Designing a minibinder against a Bacillota recombinase

Our target is a recombinase from Bacillota, or possibly a single domain of one. The site is an exposed strand edge, beside a hydrophobic patch and the start of the chain. Every structure and binding outcome here comes from prediction rather than measurement.

Here is the target: MLFIKSVNMLVKDKQEIIATHKDMVKTVFDTSSLENEQLKLEEELNIVADKVNNCINENARKLQDQDEYEKKYTSLVNRFNTVESRLKEVKAAIVNKQARHDEVEYFIEDLKKQDLLTAFDENVWLSMVDYLCVHKDGKVEFTFLDGSVIKIGG

And here is the starting binder, 81 residues long: MKKEVDLDNSFIIPYAEEMIEILVELAKEFGFDSITKKLTKNGAKLVFFREDEDEDISEDIAEVIIERLEEKVEEYIKENS

Predicted complex (target, then binder):
């Protein structure tokens, strides 16, 4: 059937897939740019927090227009929230990239052990297939957990 | 245009290979360009897609498609039990 055929095509190409994975570790799974952005955002968050504190302290020490104070304060708090939100996004991106790397590593280890299938295997189905797409012309594309695509049928 | 539908693992996994052929039949019958099946921890997500289509995929159409899928799986169970 289509699944068994797609897995067996994948297994026949396993050595190339394994070699490609070694290259992906250096490129796709590299987090250094995101880690640098995290450091810059953490520094900016500290700077904005200090500005908020200074804004509050100036208002406590000096007579000034309360409408202008509130506008300045709200602007600084909005900037703090924006930086904090971006920082959360960057941290999540790093965690997600690391998780993706681990997922692909498990897939590669499973692929190394996998022999040609002769019957449907639920464990292979659950452990190796990411998704599939059926087309109205009868072709089916299997996308495996490492991103490999096998097109069958039609 | 696309429509997403969630399916339960307990119904799907035992018949995964058969469902591929059923999904091809459904794509042809309802005129979808493609149907994507994404595996999840608790089942699968089906995404029905038609390129450059002005008509919306209604919830009623999605319910009919799922009912047809379930009927074909039940027929398979009956024939193999």
């Amino acid at each position: 059937m289509l699944f068994i055929k797609s897995v067996n095509m994948l297994v026949k190409d396993k050595q190339e897939i394994i070699a490609t994975h070694k290259d992906m570790v250096k490129t796709v799974f590299d987090t250094s740019s995101l880690e640098n952005e995290q450091l810059k955002l953490e520094e900016e968050l500290n700077i904005v927090a200090d500005k908020v504190n200074n804004c509050i302290n100036e208002n406590a020490r000096k007579l000034q227009d309360q409408d202008e104070y509130e506008k300045k304060y709200t602007s600084l708090v909005n900037r703090f929230n924006t930086v904090e939100s971006r920082l959360k996004e960057v941290k999540a991106a790093i965690v997600n990239k690391q998780a993706r790397h681990d997922e692909v590593e498990y897939f590669i280890e499973d692929l190394k052990k996998q022999d040609l299938l002769t019957a449907f295997d639920e464990n292979v189905w659950l452990s190796m297939v990411d998704y599939l797409c059926v087309h109205k012309d009868g072709k089916v594309e299997f996308t495996f957990l490492d991103g490999s695509v096998i097109k069958i049928g039609g | 245009m696309k429509k997403e539908v969630d399916l339960d693992n307990s119904f799907i996994i035992p018949y995964a290979e058969e469902m591929i052929e059923i999904l091809v039949e459904l794509a042809k019958e309802f005129g979808f360009d493609s149907i994507t099946k994404k595996l999840t921890k608790n089942g699968a997500k089906l995404v029905f897609f038609r390129e450059d289509e002005d008509e919306d995929i209604s919830e009623d159409i999605a319910e009919v498609i799922i009912e047809r899928l379930e009927e074909k799986v039940e027929e398979y169970i009956k024939e193999n039990s």

The binder's second strand pairs with the target's edge, hydrogen bonding backbone to backbone with target D130, L132, V134 and K136. Its first helix lies alongside, over target F120, W125, L132 and V134, while binder E17 reaches the target's N-terminus. We compare each candidate with the incumbent, the best design so far.

We begin with E to K at position 17, which makes the binder, by prediction, bind far worse. Binder E17 rests against target M1 and F3 and hydrogen bonds to the backbone of L2 and F3. With lysine, the complex cannot be placed reliably. A carboxylate can accept hydrogen bonds from backbone amides and lysine cannot, which may explain the collapse.

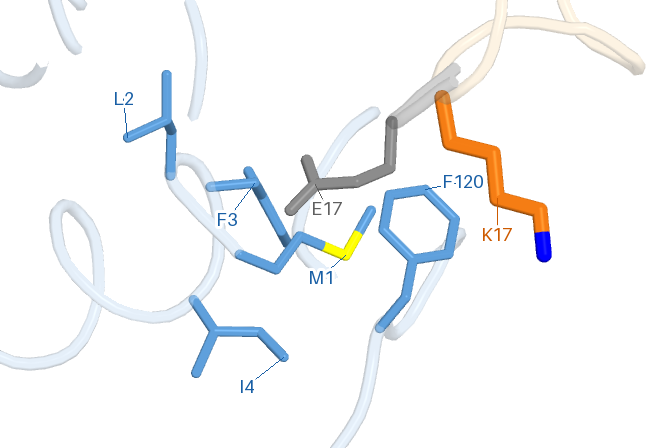
E to K at position 17 near target M1, L2 and F3, with the old side chain gray, the new one orange and target residues blue. In every panel, a dashed line is a polar contact in that particular model; the description keeps to bonds found in a majority of the models.

Introducing E to R at position 17 with L to I at position 23 sharply decreases predicted affinity. Again no trustworthy arrangement emerges, so we cannot tell what becomes of binder L23's contact with target V134. The positive charge at 17 is the natural suspect, given lysine, but isoleucine could contribute.

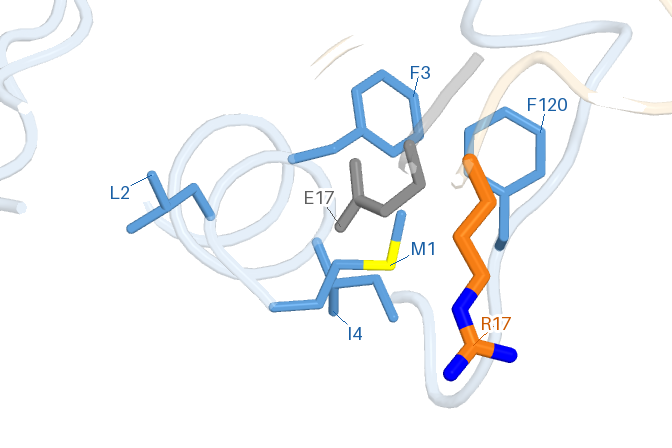
E to R at position 17, near target M1, L2 and F3.

The binder with L to F at position 23 should bind less avidly than the incumbent. Both side chains lean from the helix onto target V134, so the contacts do not explain the drop. Perhaps a flat, rigid ring fits that small valine less well.

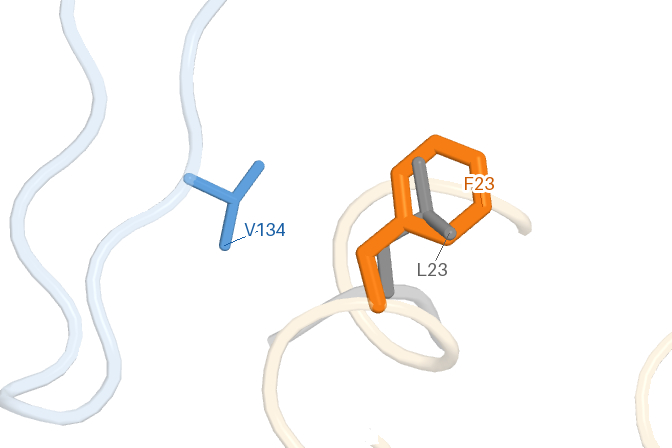
L to F at position 23, beside target V134.

Changing A to Y at position 16 makes the binder a worse partner in the prediction. Alanine sits against target F120 and W125, and tyrosine adds F3, L132 and F142. But binder E17 stops packing against target F3, and binder I20 loses V140 and F142. The big ring seems to gain its contacts at its neighbours' expense.

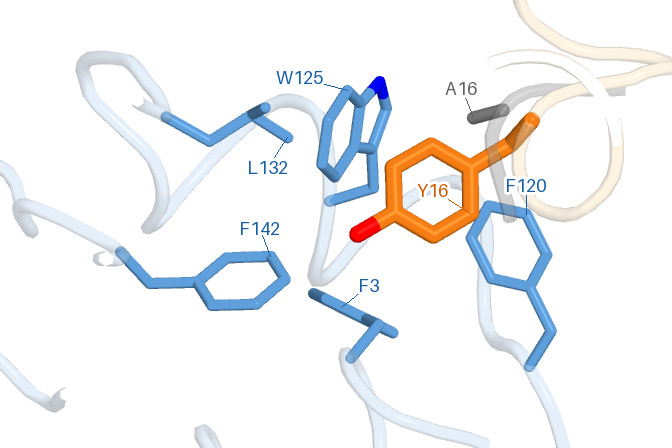
A to Y at position 16, among target F3, F120, W125, L132 and F142.

Introducing Y to E at position 15 with A to P at position 16 increases predicted affinity. Binder Y15, in a loop, has no lasting contact, whereas glutamate lies against target F120. Proline keeps target F120 and W125 and adds F3. Binder I20 trades target F142 for V134, while binder I13 leaves E122 and binder E17 stops packing on F3.

Proline often suits the start of a helix, and its compact ring suits aromatic neighbours, though we cannot separate the mutations. We carry both forward.

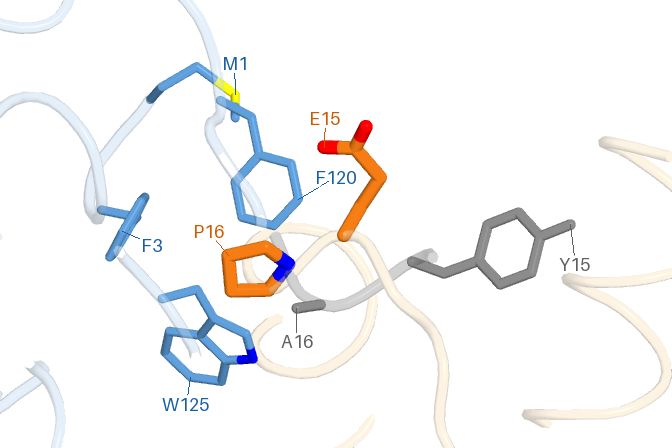
Y to E at position 15 and A to P at position 16, near target F3, F120 and W125.

With L to M at position 23 and A to I at position 27, the binder should bind about as avidly as the incumbent. Methionine adds target L132 to its V134 contact, and isoleucine adds V134 to K136. Binder T36 gains target C133, but binder V24, K28 and K37 lose packing against V134, K136 and L132, respectively. The gains and losses may cancel, and we keep neither mutation.

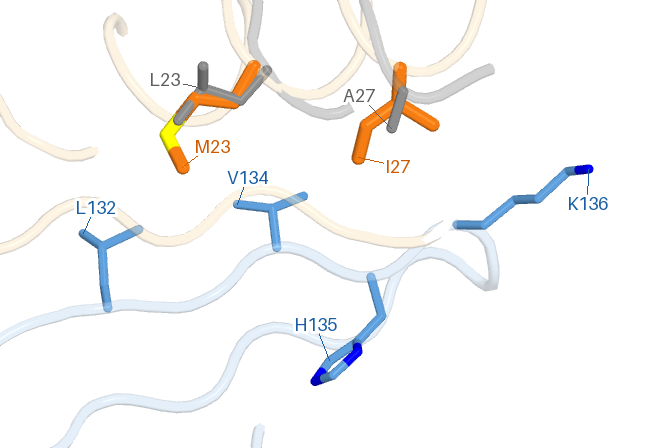
L to M at position 23 and A to I at position 27, near target L132, V134 and K136.

Changing F to L at position 32 and I to V at position 35 makes no real difference to predicted binding. Either loop residue at 32 only grazes target K136. Valine at 35 keeps the hydrogen bond to target V134, which uses backbone atoms. The incumbent stays.

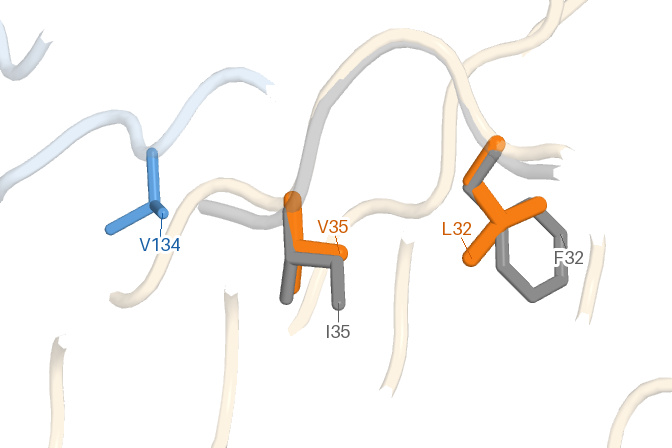
F to L at position 32 and I to V at position 35, with target V134.

Introducing E to A at position 17 decreases predicted affinity. In the incumbent, glutamate nestles against target M1 and L2 and bonds to the backbone of L2 and F3. Alanine merely brushes M1, although binder I20 regains target F142. So the glutamate appears useful in itself, since removing it is costly even without adding a positive charge.

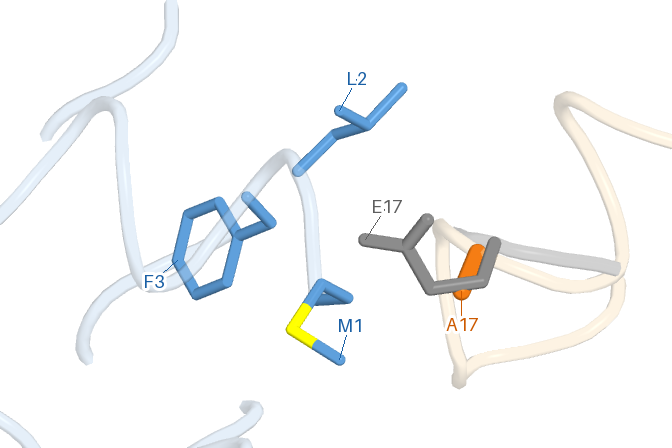
E to A at position 17, beside target M1, L2 and F3.

The binder with V to L at position 24 should bind more avidly than the incumbent. Leucine keeps valine's contacts with target V134 and G138 and extends to K136, which binder K28 no longer packs against. The longer side chain probably fills the space by this target turn better, and leucine also favors a helix more than valine does. This becomes the incumbent.

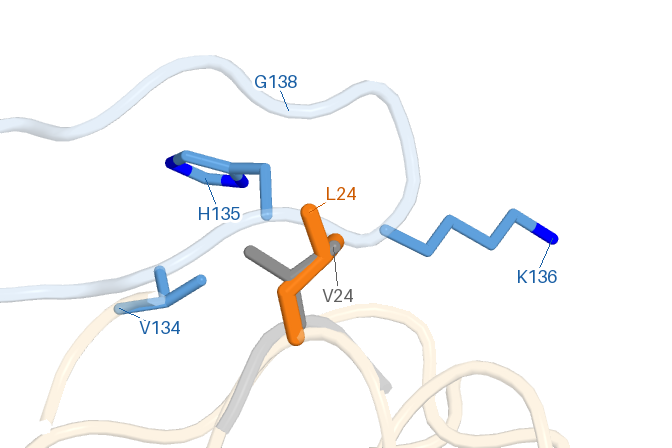
V to L at position 24, near target V134, K136 and G138.

Changing E to V at position 17 and F to Y at position 32 makes the modelled binding worse. Valine hardly reaches target M1 and cannot supply glutamate's hydrogen bonds, while tyrosine stays at the fringe of target K136. Binder P16 also loses target F3, and binder I20 loses L132. This fits a need for an acceptor at 17, although the mutations are not separated.

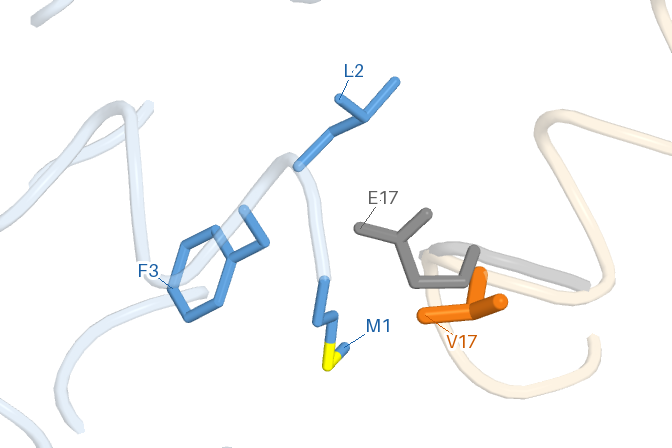
E to V at position 17, beside target M1, L2 and F3.

Introducing E to D at position 17 with I to L at position 35 decreases predicted affinity. Aspartate preserves glutamate's packing and hydrogen bonds. At 35, however, the backbone bond to target V134 disappears, and leucine lies against Y131. Binder K37 stops packing on target L132, and binder K38 loses its salt bridge to D130. I would suspect the strand, since leucine lacks the beta branching that helps isoleucine and valine favor an extended backbone.

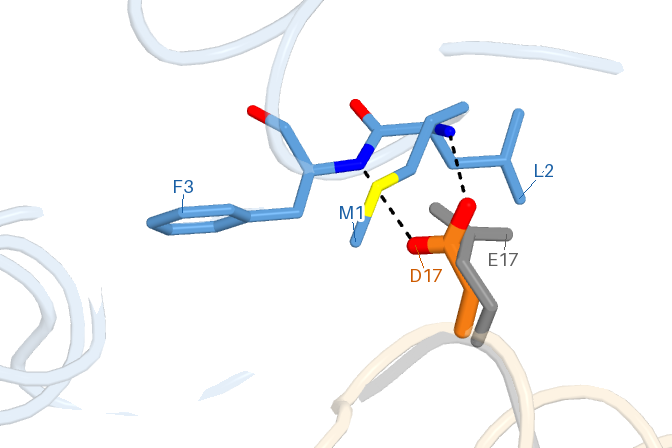
E to D at position 17, near target M1, L2 and F3.

The binder with K to R at position 28 should bind about as avidly as the incumbent. Lysine scarcely meets target K136, while arginine lies against it and hydrogen bonds to its backbone. A bond at the rim competes with water and may be worth little. We keep lysine.

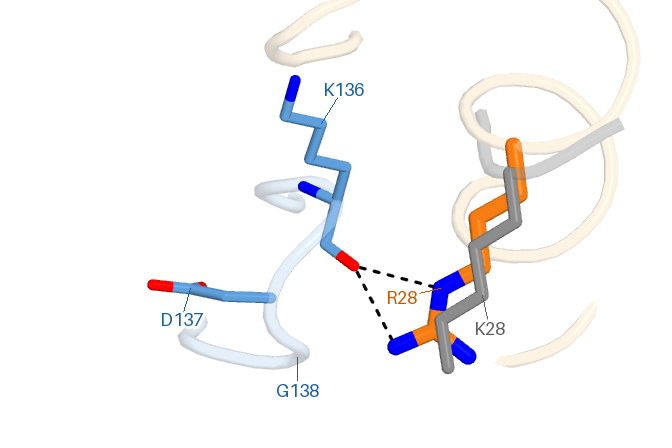
K to R at position 28, near target K136, D137 and G138.

Changing T to V at position 36 makes the binder bind worse in the model. Valine keeps this strand position's contact with target Y131 and adds C133, so the contacts offer no explanation. The shapes are similar, which hints that threonine's hydroxyl is useful here.

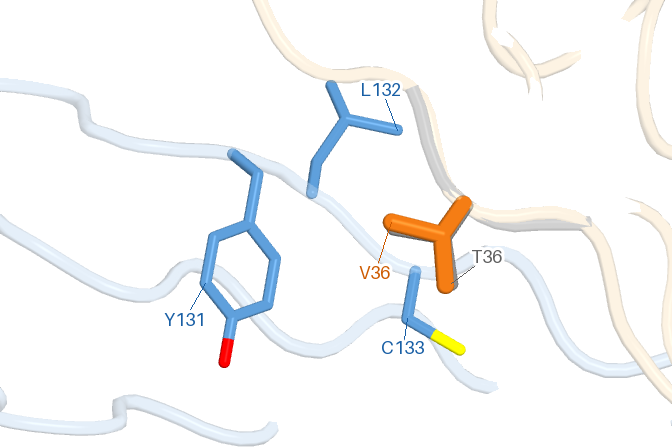
T to V at position 36, beside target Y131, L132 and C133.

Introducing P to Y at position 16 with F to Y at position 32 greatly decreases predicted affinity. Tyrosine at 16 keeps target F120 and W125, even hydrogen bonding to W125, but gives up F3. Binder E15 loses target F120, binder I20 loses L132, and binder E17 loses its bond to the F3 backbone. Position 32 remains peripheral. As before, bulk at 16 seems to unsettle its neighbours, though the other mutation may share the blame.

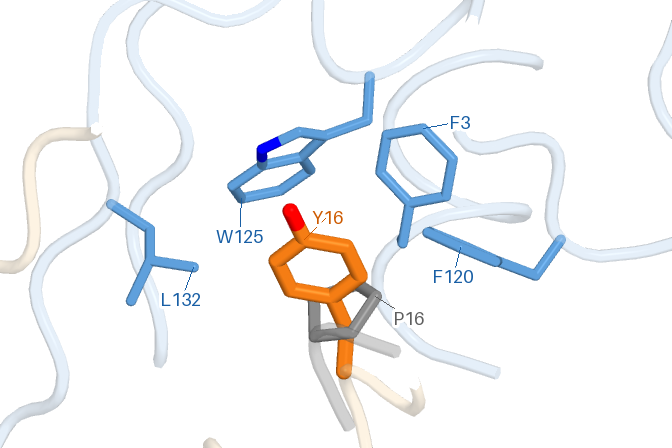
P to Y at position 16, among target F3, F120, W125 and L132.

With P to F at position 14 and L to I at position 39, the binder should bind about as avidly as the incumbent. The loop residue at 14 stays marginal. Leucine at 39 has only glancing contacts, whereas isoleucine settles against target W125, L126, V129, Y131 and L132 and bonds backbone to backbone with D130. Other contacts shift too, mostly as gains, so the lack of benefit is unexplained. Neither mutation is kept.

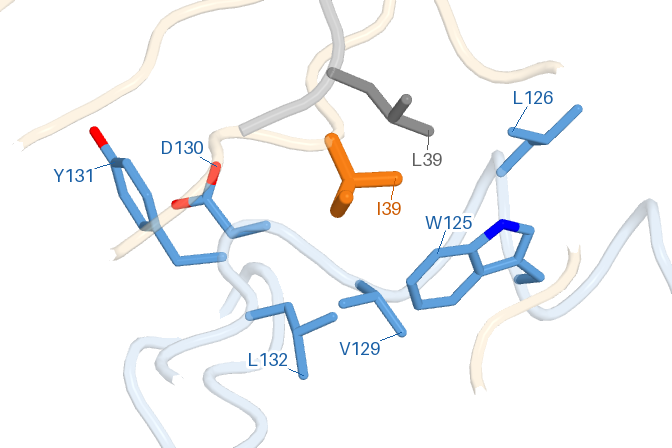
L to I at position 39, near target W125, L126, V129, D130, Y131 and L132.

Changing E to D at position 17 and K to M at position 37 makes the binder, by prediction, bind better. Aspartate again preserves the bonds to the target's N-terminal backbone. Methionine keeps lysine's packing and backbone bond with target L132 and adds W125. Binder I20 gains target L2, and binder L39 settles onto L126.

An uncharged, flexible side chain plausibly suits this hydrophobic patch better than lysine, but neither mutation is tested alone. Both are carried forward.

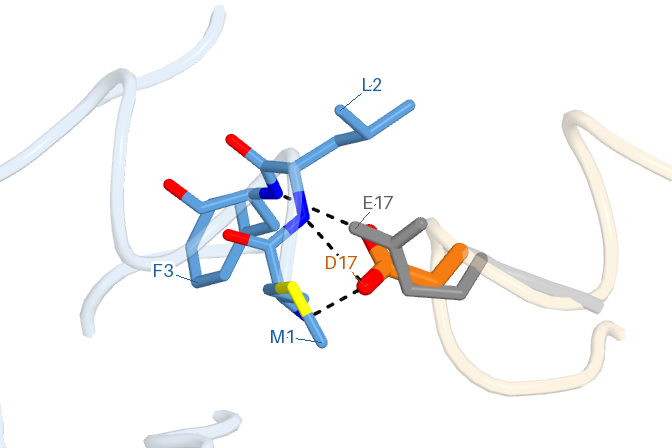
E to D at position 17, with target M1, L2 and F3.

That candidate is our overall best, predicted to bind far better than the starting design, with a confidently modelled interface. It differs by Y to E at 15, A to P at 16, E to D at 17, V to L at 24 and K to M at 37.

Its sequence is: MKKEVDLDNSFIIPEPDEMIEILLELAKEFGFDSITMKLTKNGAKLVFFREDEDEDISEDIAEVIIERLEEKVEEYIKENS

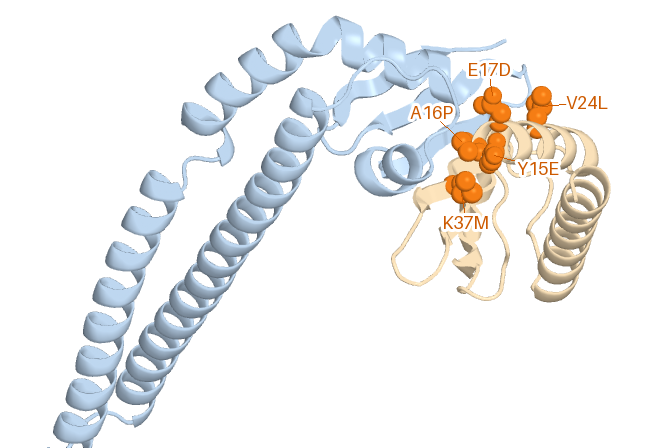
The whole final complex, with the target pale blue, the binder pale orange and side chains that differ from the start as orange spheres.

So what does this target want? The predictions favor an acidic side chain at binder position 17, accepting hydrogen bonds from the backbone of target L2 and F3. Candidates with alanine or valine there fare worse, and those with a positive charge far worse. Next door, they favor a compact residue at 16 against target F3, F120 and W125: proline, accompanied by glutamate at 15, with tyrosine best avoided.

Along the helix, they favor aliphatic side chains: binder I20 over target L132, V140 and F142, leucine rather than phenylalanine at 23, and leucine at 24 reaching target V134, K136 and G138.

Along the strand, they favor intact backbone pairing, with isoleucine or valine at 35, threonine at 36 and, alongside aspartate at 17, methionine at 37 against target W125 and L132. The best design also retains salt bridges from binder D33 to target K136 and from binder K38 to target D130. Extra contacts at positions 28 and 39 bring no clear predicted gain, so judge each new contact together with what happens to its neighbours.